A lone phenylalanine, set on a strand beside a leucine-rich helix, marked the binding site on the target, a flagellar motor switch protein FliG C-terminal domain-containing protein from a Rhodospirillales bacterium.

The target sequence was: MKIAVTKSSDNAFEITFGEQKISVGLDDLKSLLMEVTRVLTPGGGLSKRSDTQASDLVSRMKTADDVGIQNFIPSVDEDDILILLKYGEDDEALLKKFYSNMSERSRKMHAEDMAYKFQNGIPSGQLEAAISRLLKTAQQMEEDGSLTFAL

The starting design, a 77-residue minibinder, was: SRKDSKKLFEDVLPKVLQLIAAAVKGGLSEEERREFRREVRRNISNAERLAEMLEEEGDEENYEVAERMLRFLRSMQ

Predicted complex (target, then binder):
């Protein structure tokens, strides 16, 4: 079936699906792009670059030595840790790796802050920035031996 | 300017959606494939300009949309 997208006037676009035509504005067209590309992206939902980096970081951190995680947590911004844990909130192994290397008080504070700050999810720009900062620090710590990863 | 980035967005976005639709459908003739690749390269340049403008404006939401377009355009090269 024919699919076409054309600009009809300022802030007005026509989408064609065979014999059907739909008029939408620029913001609707942006939403269409984001939904279509989300479905077409393996793993769904995030930019491929940001999601790949975040997924890679989660996988690596789960293999980190416990002393390394204890060194890592104070070496980075607390909010960046919260973002990582919110991103991986459905990954029980990730949560166990980090929380078992925190005091009970710190764990509870992180859980409460995560619920408060990210109840509506993580803004994509914040995720990408946090993951980039965490990766840089993890690489530096791996190079100096204060953090090691299995595999 | 914000007015310039909006105009560029209005030009690029429908073209990227059209290119994605063509890539998903497949079955392009040899001539259509050459035109497709030419349009992909042209829109990579435009999306890069758009992303730069939006970054300078501090428009984080629209910057994310521009980066998503770039990612898909580059994958279709």
């Amino acid at each position: 079936m024919k699919i076409a997208v054309t600009k009809s006037s300022d802030n007005a676009f026509e989408i064609t699906f065979g014999e059907q035509k739909i008029s939408v504005g620029l913001d609707d067209l942006k939403s269409l792009l984001m939904e279509v590309t989300r479905v077409l992206t393996p793993g769904g939902g995030l930019s491929k670059r940001s999601d790949t980096q975040a997924s890679d970081l989660v996988s690596r951190m789960k293999t980190a030595d416990d002393v390394g995680i204890q060194n890592f947590i104070p070496s980075v911004d607390e909010d960046d840790i919260l973002i990582l844990l919110k991103y991986g909130e459905d990954d029980e192994a990730l949560l166990k790796k980090f929380y078992s290397n925190m005091s009970e008080r710190s764990r509870k504070m992180h859980a409460e802050d995560m619920a408060y700050k990210f109840q509506n999810g993580i803004p994509s720009g914040q995720l990408e920035a946090a993951i980039s900062r965490l990766l840089k620090t993890a690489q530096q710590m791996e190079e100096d031996g204060s953090l090691t990863f299995a595999l | 300017s914000r007015k310039d980035s909006k105009k560029l967005f209005e030009d690029v976005l429908p073209k990227v959606l059209q290119l994605i639709a063509a890539a998903v459908k497949g079955g392009l003739s040899e001539e259509e494939r050459r035109e497709f690749r030419r349009e992909v390269r042209r829109n990579i340049s435009n999306a890069e300009r758009l992303a730069e403008m939006l970054e300078e404006e501090g428009d984080e939401e629209n910057y994310e949309v521009a980066e998503r377009m770039l990612r898909f355009l580059r994958s279709m090269q």

The binder met this site with its first and third helices. All structures and verdicts on binding came from computed predictions, not measurements.

The first candidate, Arg71Tyr with Phe72Met in the binder's third helix, was predicted to be neutral and was not kept. Tyr71 rested on target Thr41, whereas arginine had only grazed target Leu46. Met72 retained target Thr37 but lost Leu40, so gain and loss may have cancelled.

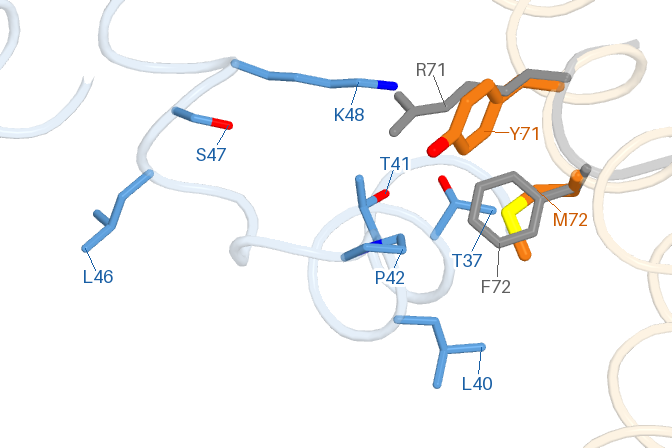
Arg71Tyr and Phe72Met are shown near target Thr37, Leu40, Thr41 and Leu46, with old side chains gray, new ones orange and target residues blue. Only one of the repeated predictions is pictured each time, with dashes for its possible hydrogen bonds; the description keeps to bonds found in a majority of the models.

Phe9Tyr, Arg68Asp and Phe72Gln together were predicted to be strongly deleterious, leaving no reliable binding pose. Phe9, in the first helix, had lain against target Lys30, and Arg68, in the third, had hydrogen-bonded to target Thr37 and the Met34 backbone. A short aspartate probably could not replace those bonds, although any of the edits could have contributed.

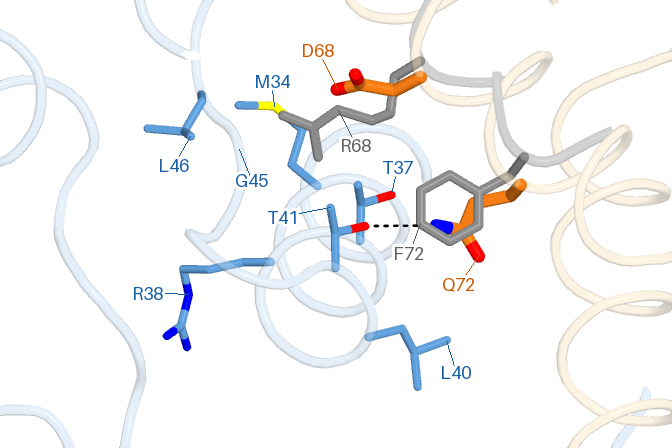
Arg68Asp and Phe72Gln are shown with target Met34, Thr37 and Leu40.

With Ala21Val and Ala22Thr in the first helix, the modelled interface improved, giving a new best design so far. Val21 kept alanine's contact with target Ile3, perhaps covering that hydrophobic strand residue more fully, while position 22 remained without a stable contact. Elsewhere, binder Lys25 gained a hydrogen bond to the backbone of target Met1, and packing against target Ala4 and Leu32 was lost.

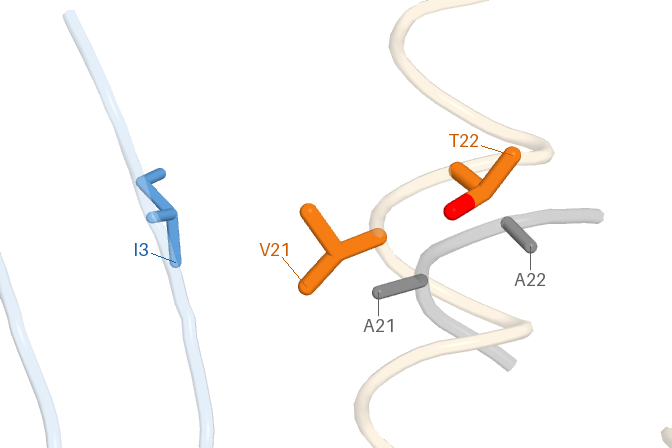
Ala21Val and Ala22Thr are shown with target Ile3.

The candidate carrying Phe9Ile and Ile20Val, both in the first helix, came out behind in the prediction. Position 9 shifted from target Lys30 to Leu26. Ile20 had lightly touched target Leu33, Val36, Thr37 and Leu40, of which the shorter valine brushed only Val36 and Leu40. Binder Lys6 and Phe72 also lost their packing, which may have outweighed gains such as a salt bridge from binder Asp11 to target Lys7.

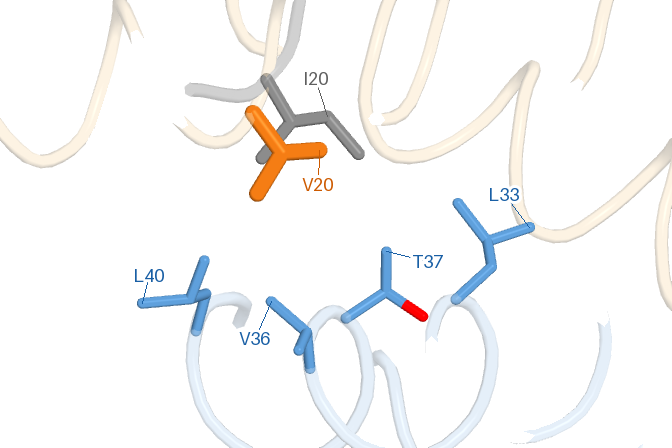
Ile20Val is shown with target Leu33, Val36, Thr37 and Leu40.

Pro14Trp, Ile20Asp and Glu67Asp were predicted to impair binding severely, and the binder could not be placed with confidence. Pro14, in the first helix, had nestled against target Phe13 and Leu29, where tryptophan may have been too bulky. Asp20 would have brought charge to a largely nonpolar surface, while Glu67 had made no lasting contact.

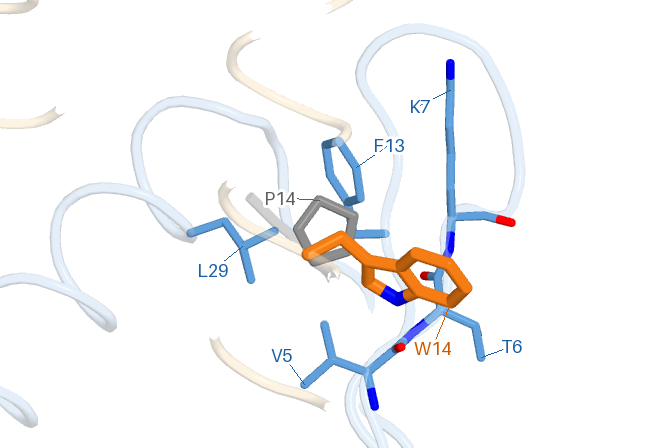
Pro14Trp is overlaid on the earlier design's pose near target Val5, Phe13 and Leu29.

With Leu17Ile, Met69Ile and Arg71Val, the modelled interface deteriorated sharply, yielding no dependable pose. Leu17 had contacted target Leu29 and Leu33, Met69 had shared Leu33, and Arg71 had hydrogen-bonded to the target Leu46 backbone. All the replacements branch close to the backbone, which may have strained the helices or spoiled their fit.

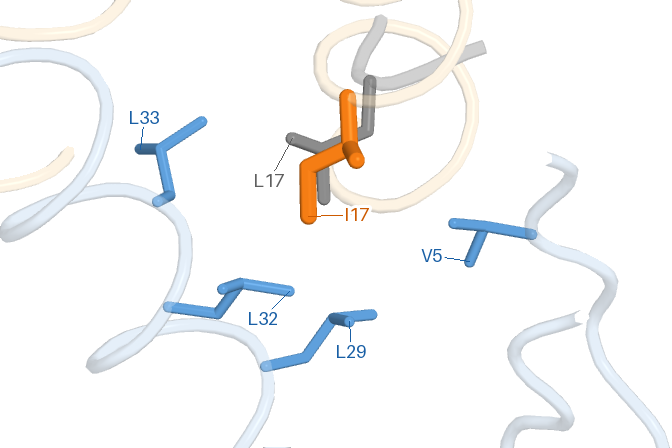
Leu17Ile is shown with target Val5, Leu29, Leu32 and Leu33.

Lys25Arg with Glu67Asp came out level in the prediction and was not retained. Arg25 preserved the hydrogen bond to the target Met1 backbone. Asp67 newly touched target Lys48 and bonded to its backbone, without evident benefit.

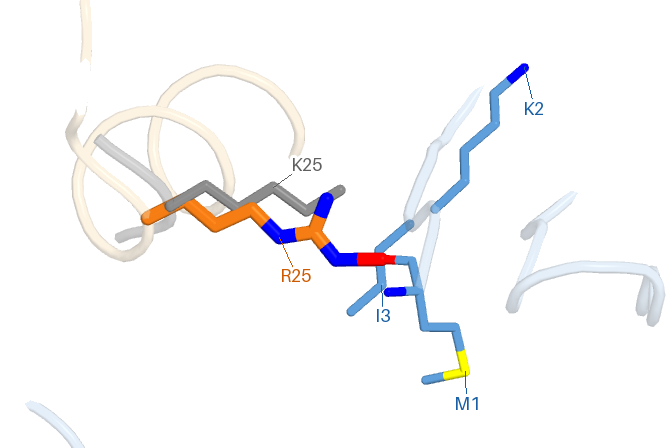
Lys25Arg is shown with target Met1, Lys2 and Ile3.

Phe9Leu, Lys25Gln and Phe72Met were predicted to be beneficial and were carried forward. Leu9 exchanged target Lys30 for Leu26, Gln25 kept the bond to target Met1, and Met72 held both target Thr37 and Leu40. Binder Glu61 gained a salt bridge to target Lys30, and binder Leu17 regained target Leu32. Isoleucine at position 9 had also reached Leu26, so that contact alone did not explain the gain.

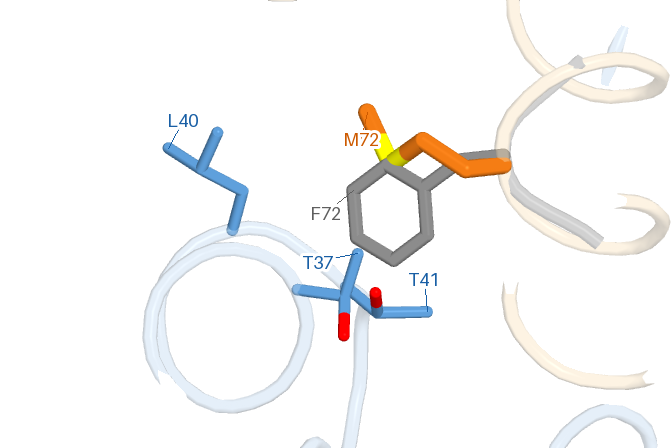
Phe72Met is shown near target Thr37, Leu40 and Thr41, with the old binder overlaid on the new pose.

Glu10Trp with Pro14Ser fell far behind in the prediction, without a trustworthy pose. Glu10, in the first helix, had formed a salt bridge with target Lys7 and a hydrogen bond to the Asn11 backbone. Tryptophan may have crowded that loop, while serine offered less nonpolar surface to target Phe13 and Leu29.

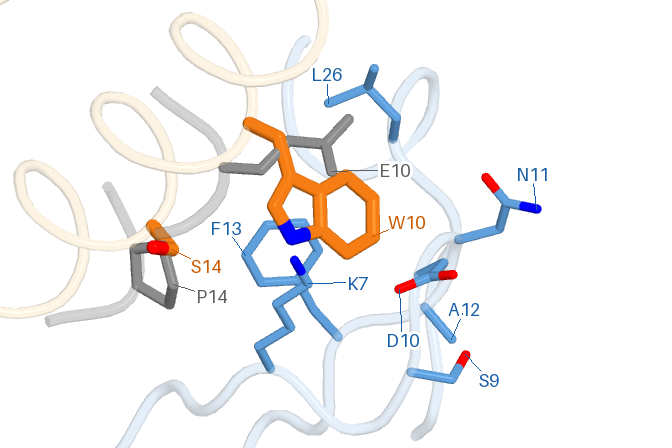
Glu10Trp and Pro14Ser are shown with target Lys7, Asn11, Phe13 and Leu26.

The candidate with Glu10Asn and Arg71Tyr came out ahead in the prediction and became the best design so far. Glu10 had sat near the like charge of target Asp10. Asn10 gave up target Lys7 and Leu26, kept Phe13 and the bond to the Asn11 backbone, and added a hydrogen bond to that residue's side chain. Tyr71 settled on target Thr41, while binder Met72 lost target Leu40. Because Arg71Tyr had earlier been part of a neutral pair, relieved repulsion and new bonding at position 10 seemed the likelier explanation, though neither edit was tested alone.

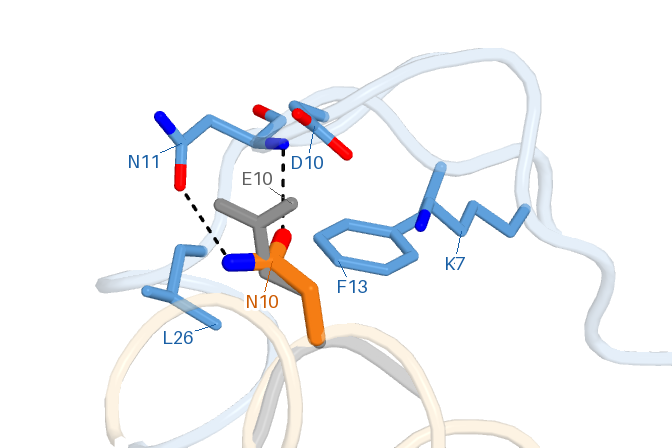
Glu10Asn is shown near target Lys7, Asp10, Asn11 and Phe13, with the old binder overlaid on the new pose.

Leu13Gln, Tyr63Leu and Arg68Ile were predicted to be highly deleterious, leaving the binder's placement uncertain. Leu13, in the first helix, had lain against target Leu29, Lys30 and Leu33, a mostly hydrophobic patch probably ill suited to glutamine. Isoleucine could not supply the side-chain hydrogen bonds of Arg68, and Tyr63 had made no persistent contact.

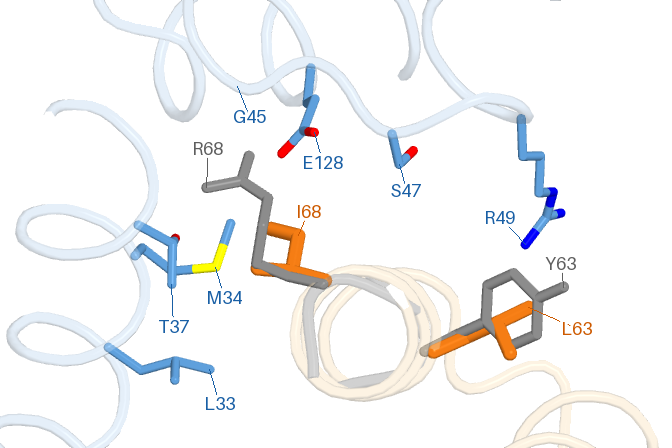
Arg68Ile and Tyr63Leu are overlaid on the earlier design's pose, with target Met34, Thr37 and Gly45.

Ile20Ser and Met72Leu were predicted to impair binding greatly. Ser20 lost isoleucine's light contacts with the target helix, whereas Leu72 kept target Thr37 and added Leu33. Since every candidate that shortened Ile20 had fared worse, its hydrophobic bulk may have mattered more than those contacts suggested, perhaps by supporting the binder's fold.

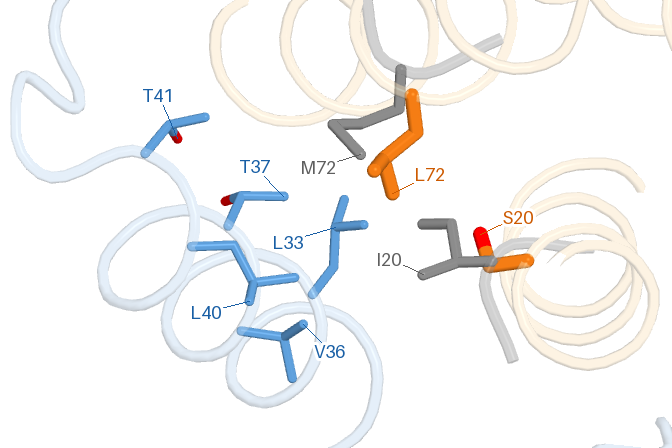
Met72Leu and Ile20Ser are shown with target Leu33, Val36, Thr37 and Leu40.

After Leu13Glu, Pro14Gly and Tyr71Arg, the modelled interface deteriorated severely, and no convincing pose emerged. Glutamate would have placed a charge beside target Leu29 and Leu33, and glycine had no side chain to cover target Phe13. The tyrosine that had rested on target Thr41 was also gone.

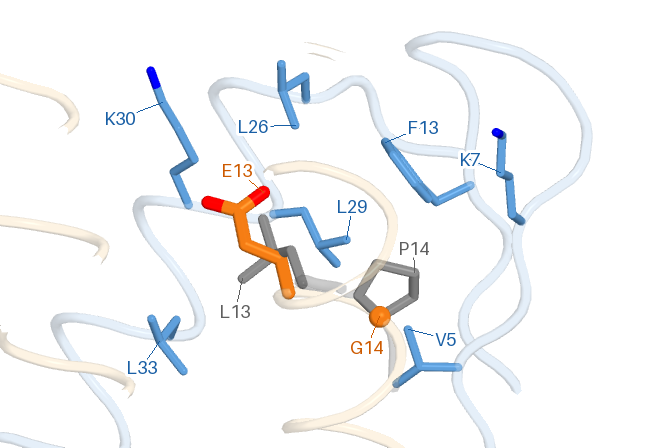
Leu13Glu and Pro14Gly are overlaid on the earlier design's pose near target Phe13, Leu29, Lys30 and Leu33.

Leu9Asp with Glu61Trp came out far behind in the prediction. Asp9 still touched target Leu26 and gained a salt bridge to Lys30. In the third helix, Trp61 lay on target Met34, replacing a glutamate that had paired with Lys30 near the like-charged target Asp27. Burying a charge against Leu26 may have been costly, but the contacts did not clearly explain so large a loss.

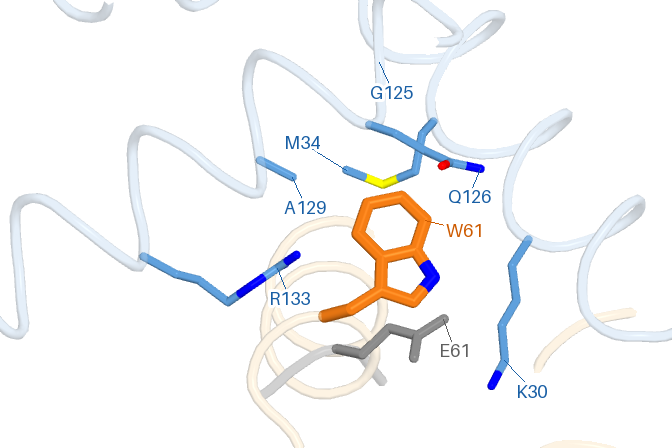
Glu61Trp is shown with target Lys30 and Met34.

Asn10Met and Glu57Leu were predicted to be deleterious. Met10 touched target Lys7, Asp10, Asn11, Phe13 and Leu26 but lacked asparagine's hydrogen bonds, and binder Asp11 lost its salt bridge to target Lys7. Position 57, in the second helix, had no stable contact before or after. Broader packing apparently did not compensate for polar bonding at this loop.

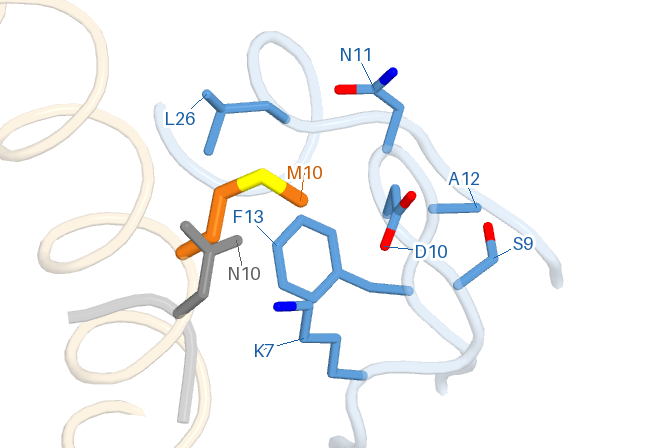
Asn10Met is shown with target Lys7, Asp10, Asn11, Phe13 and Leu26.

Leu9Val with Pro14His was predicted to impair binding severely and gave no reliable pose. Valine may have been too short to reach target Leu26 as leucine had, and histidine too large or polar for proline's place against target Phe13 and Leu29.

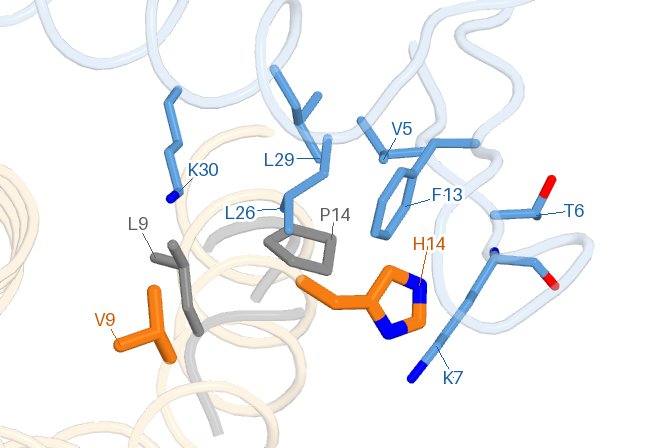
Pro14His and Leu9Val are shown with target Phe13, Leu26 and Leu29.

With Leu9Pro and Arg68Ser, the modelled interface deteriorated so much that the pose was unresolved. Proline may have distorted the first helix where leucine had met target Leu26, and serine was probably too short to reproduce arginine's contacts with target Met34, Thr37 and Gly45.

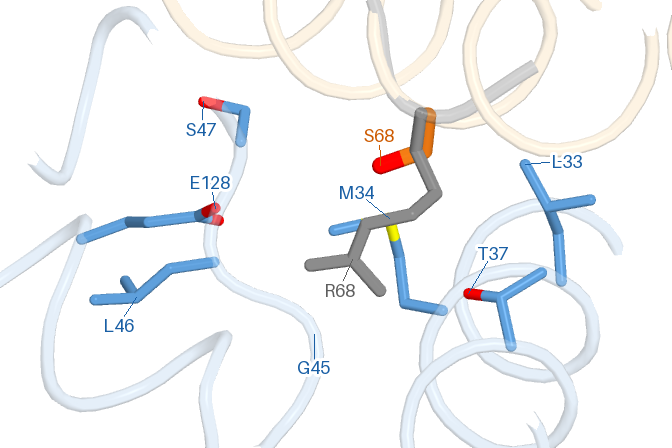
Arg68Ser is overlaid on the earlier design's pose near target Met34, Thr37 and Gly45.

The best design overall carried Phe9Leu, Glu10Asn, Ala21Val, Ala22Thr, Lys25Gln, Arg71Tyr and Phe72Met. It came out far ahead of the starting design in the prediction, with a confidently modelled interface.

Its sequence was: SRKDSKKLLNDVLPKVLQLIVTAVQGGLSEEERREFRREVRRNISNAERLAEMLEEEGDEENYEVAERMLYMLRSMQ

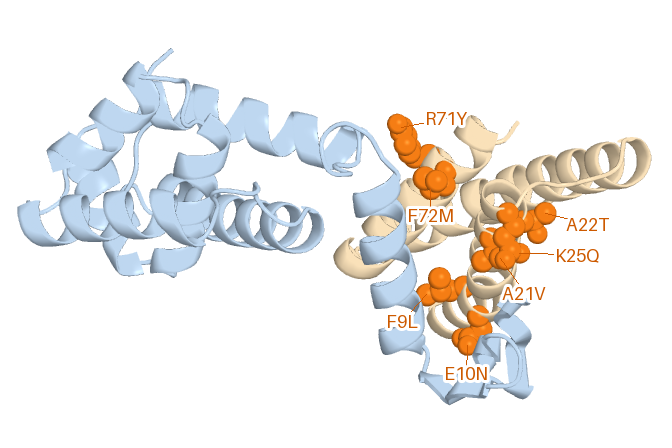
The final complex is shown with the target pale blue, the binder pale orange and the side chains that differ from the start as orange spheres.

The predictions favored a hydrophobic core in which binder Leu13, Pro14, Leu17 and Met69 covered target Phe13, Leu29 and Leu33. Around it, binder Leu9 met target Leu26, binder Val21 met target Ile3, and binder Ile20 retained its bulk. At the polar edges, they favored an uncharged hydrogen-bonding residue at binder position 10 for target Asn11, alongside binder Gln18 and Gln25 bonding to the target backbone and binder Asp11 and Glu61 pairing with target lysines. In the third helix, they favored the long, hydrogen-bonding Arg68 for target Met34 and Thr37, with binder Tyr71 and Met72 on the target's threonines.

They disfavored candidates with charge at binder position 9, polar residues at 13 or 20, large nonpolar residues at 10, isoleucine at 17 and 69, or any tested replacement of Pro14 or Arg68. Because edits always came in groups, each of these preferences remained an inference.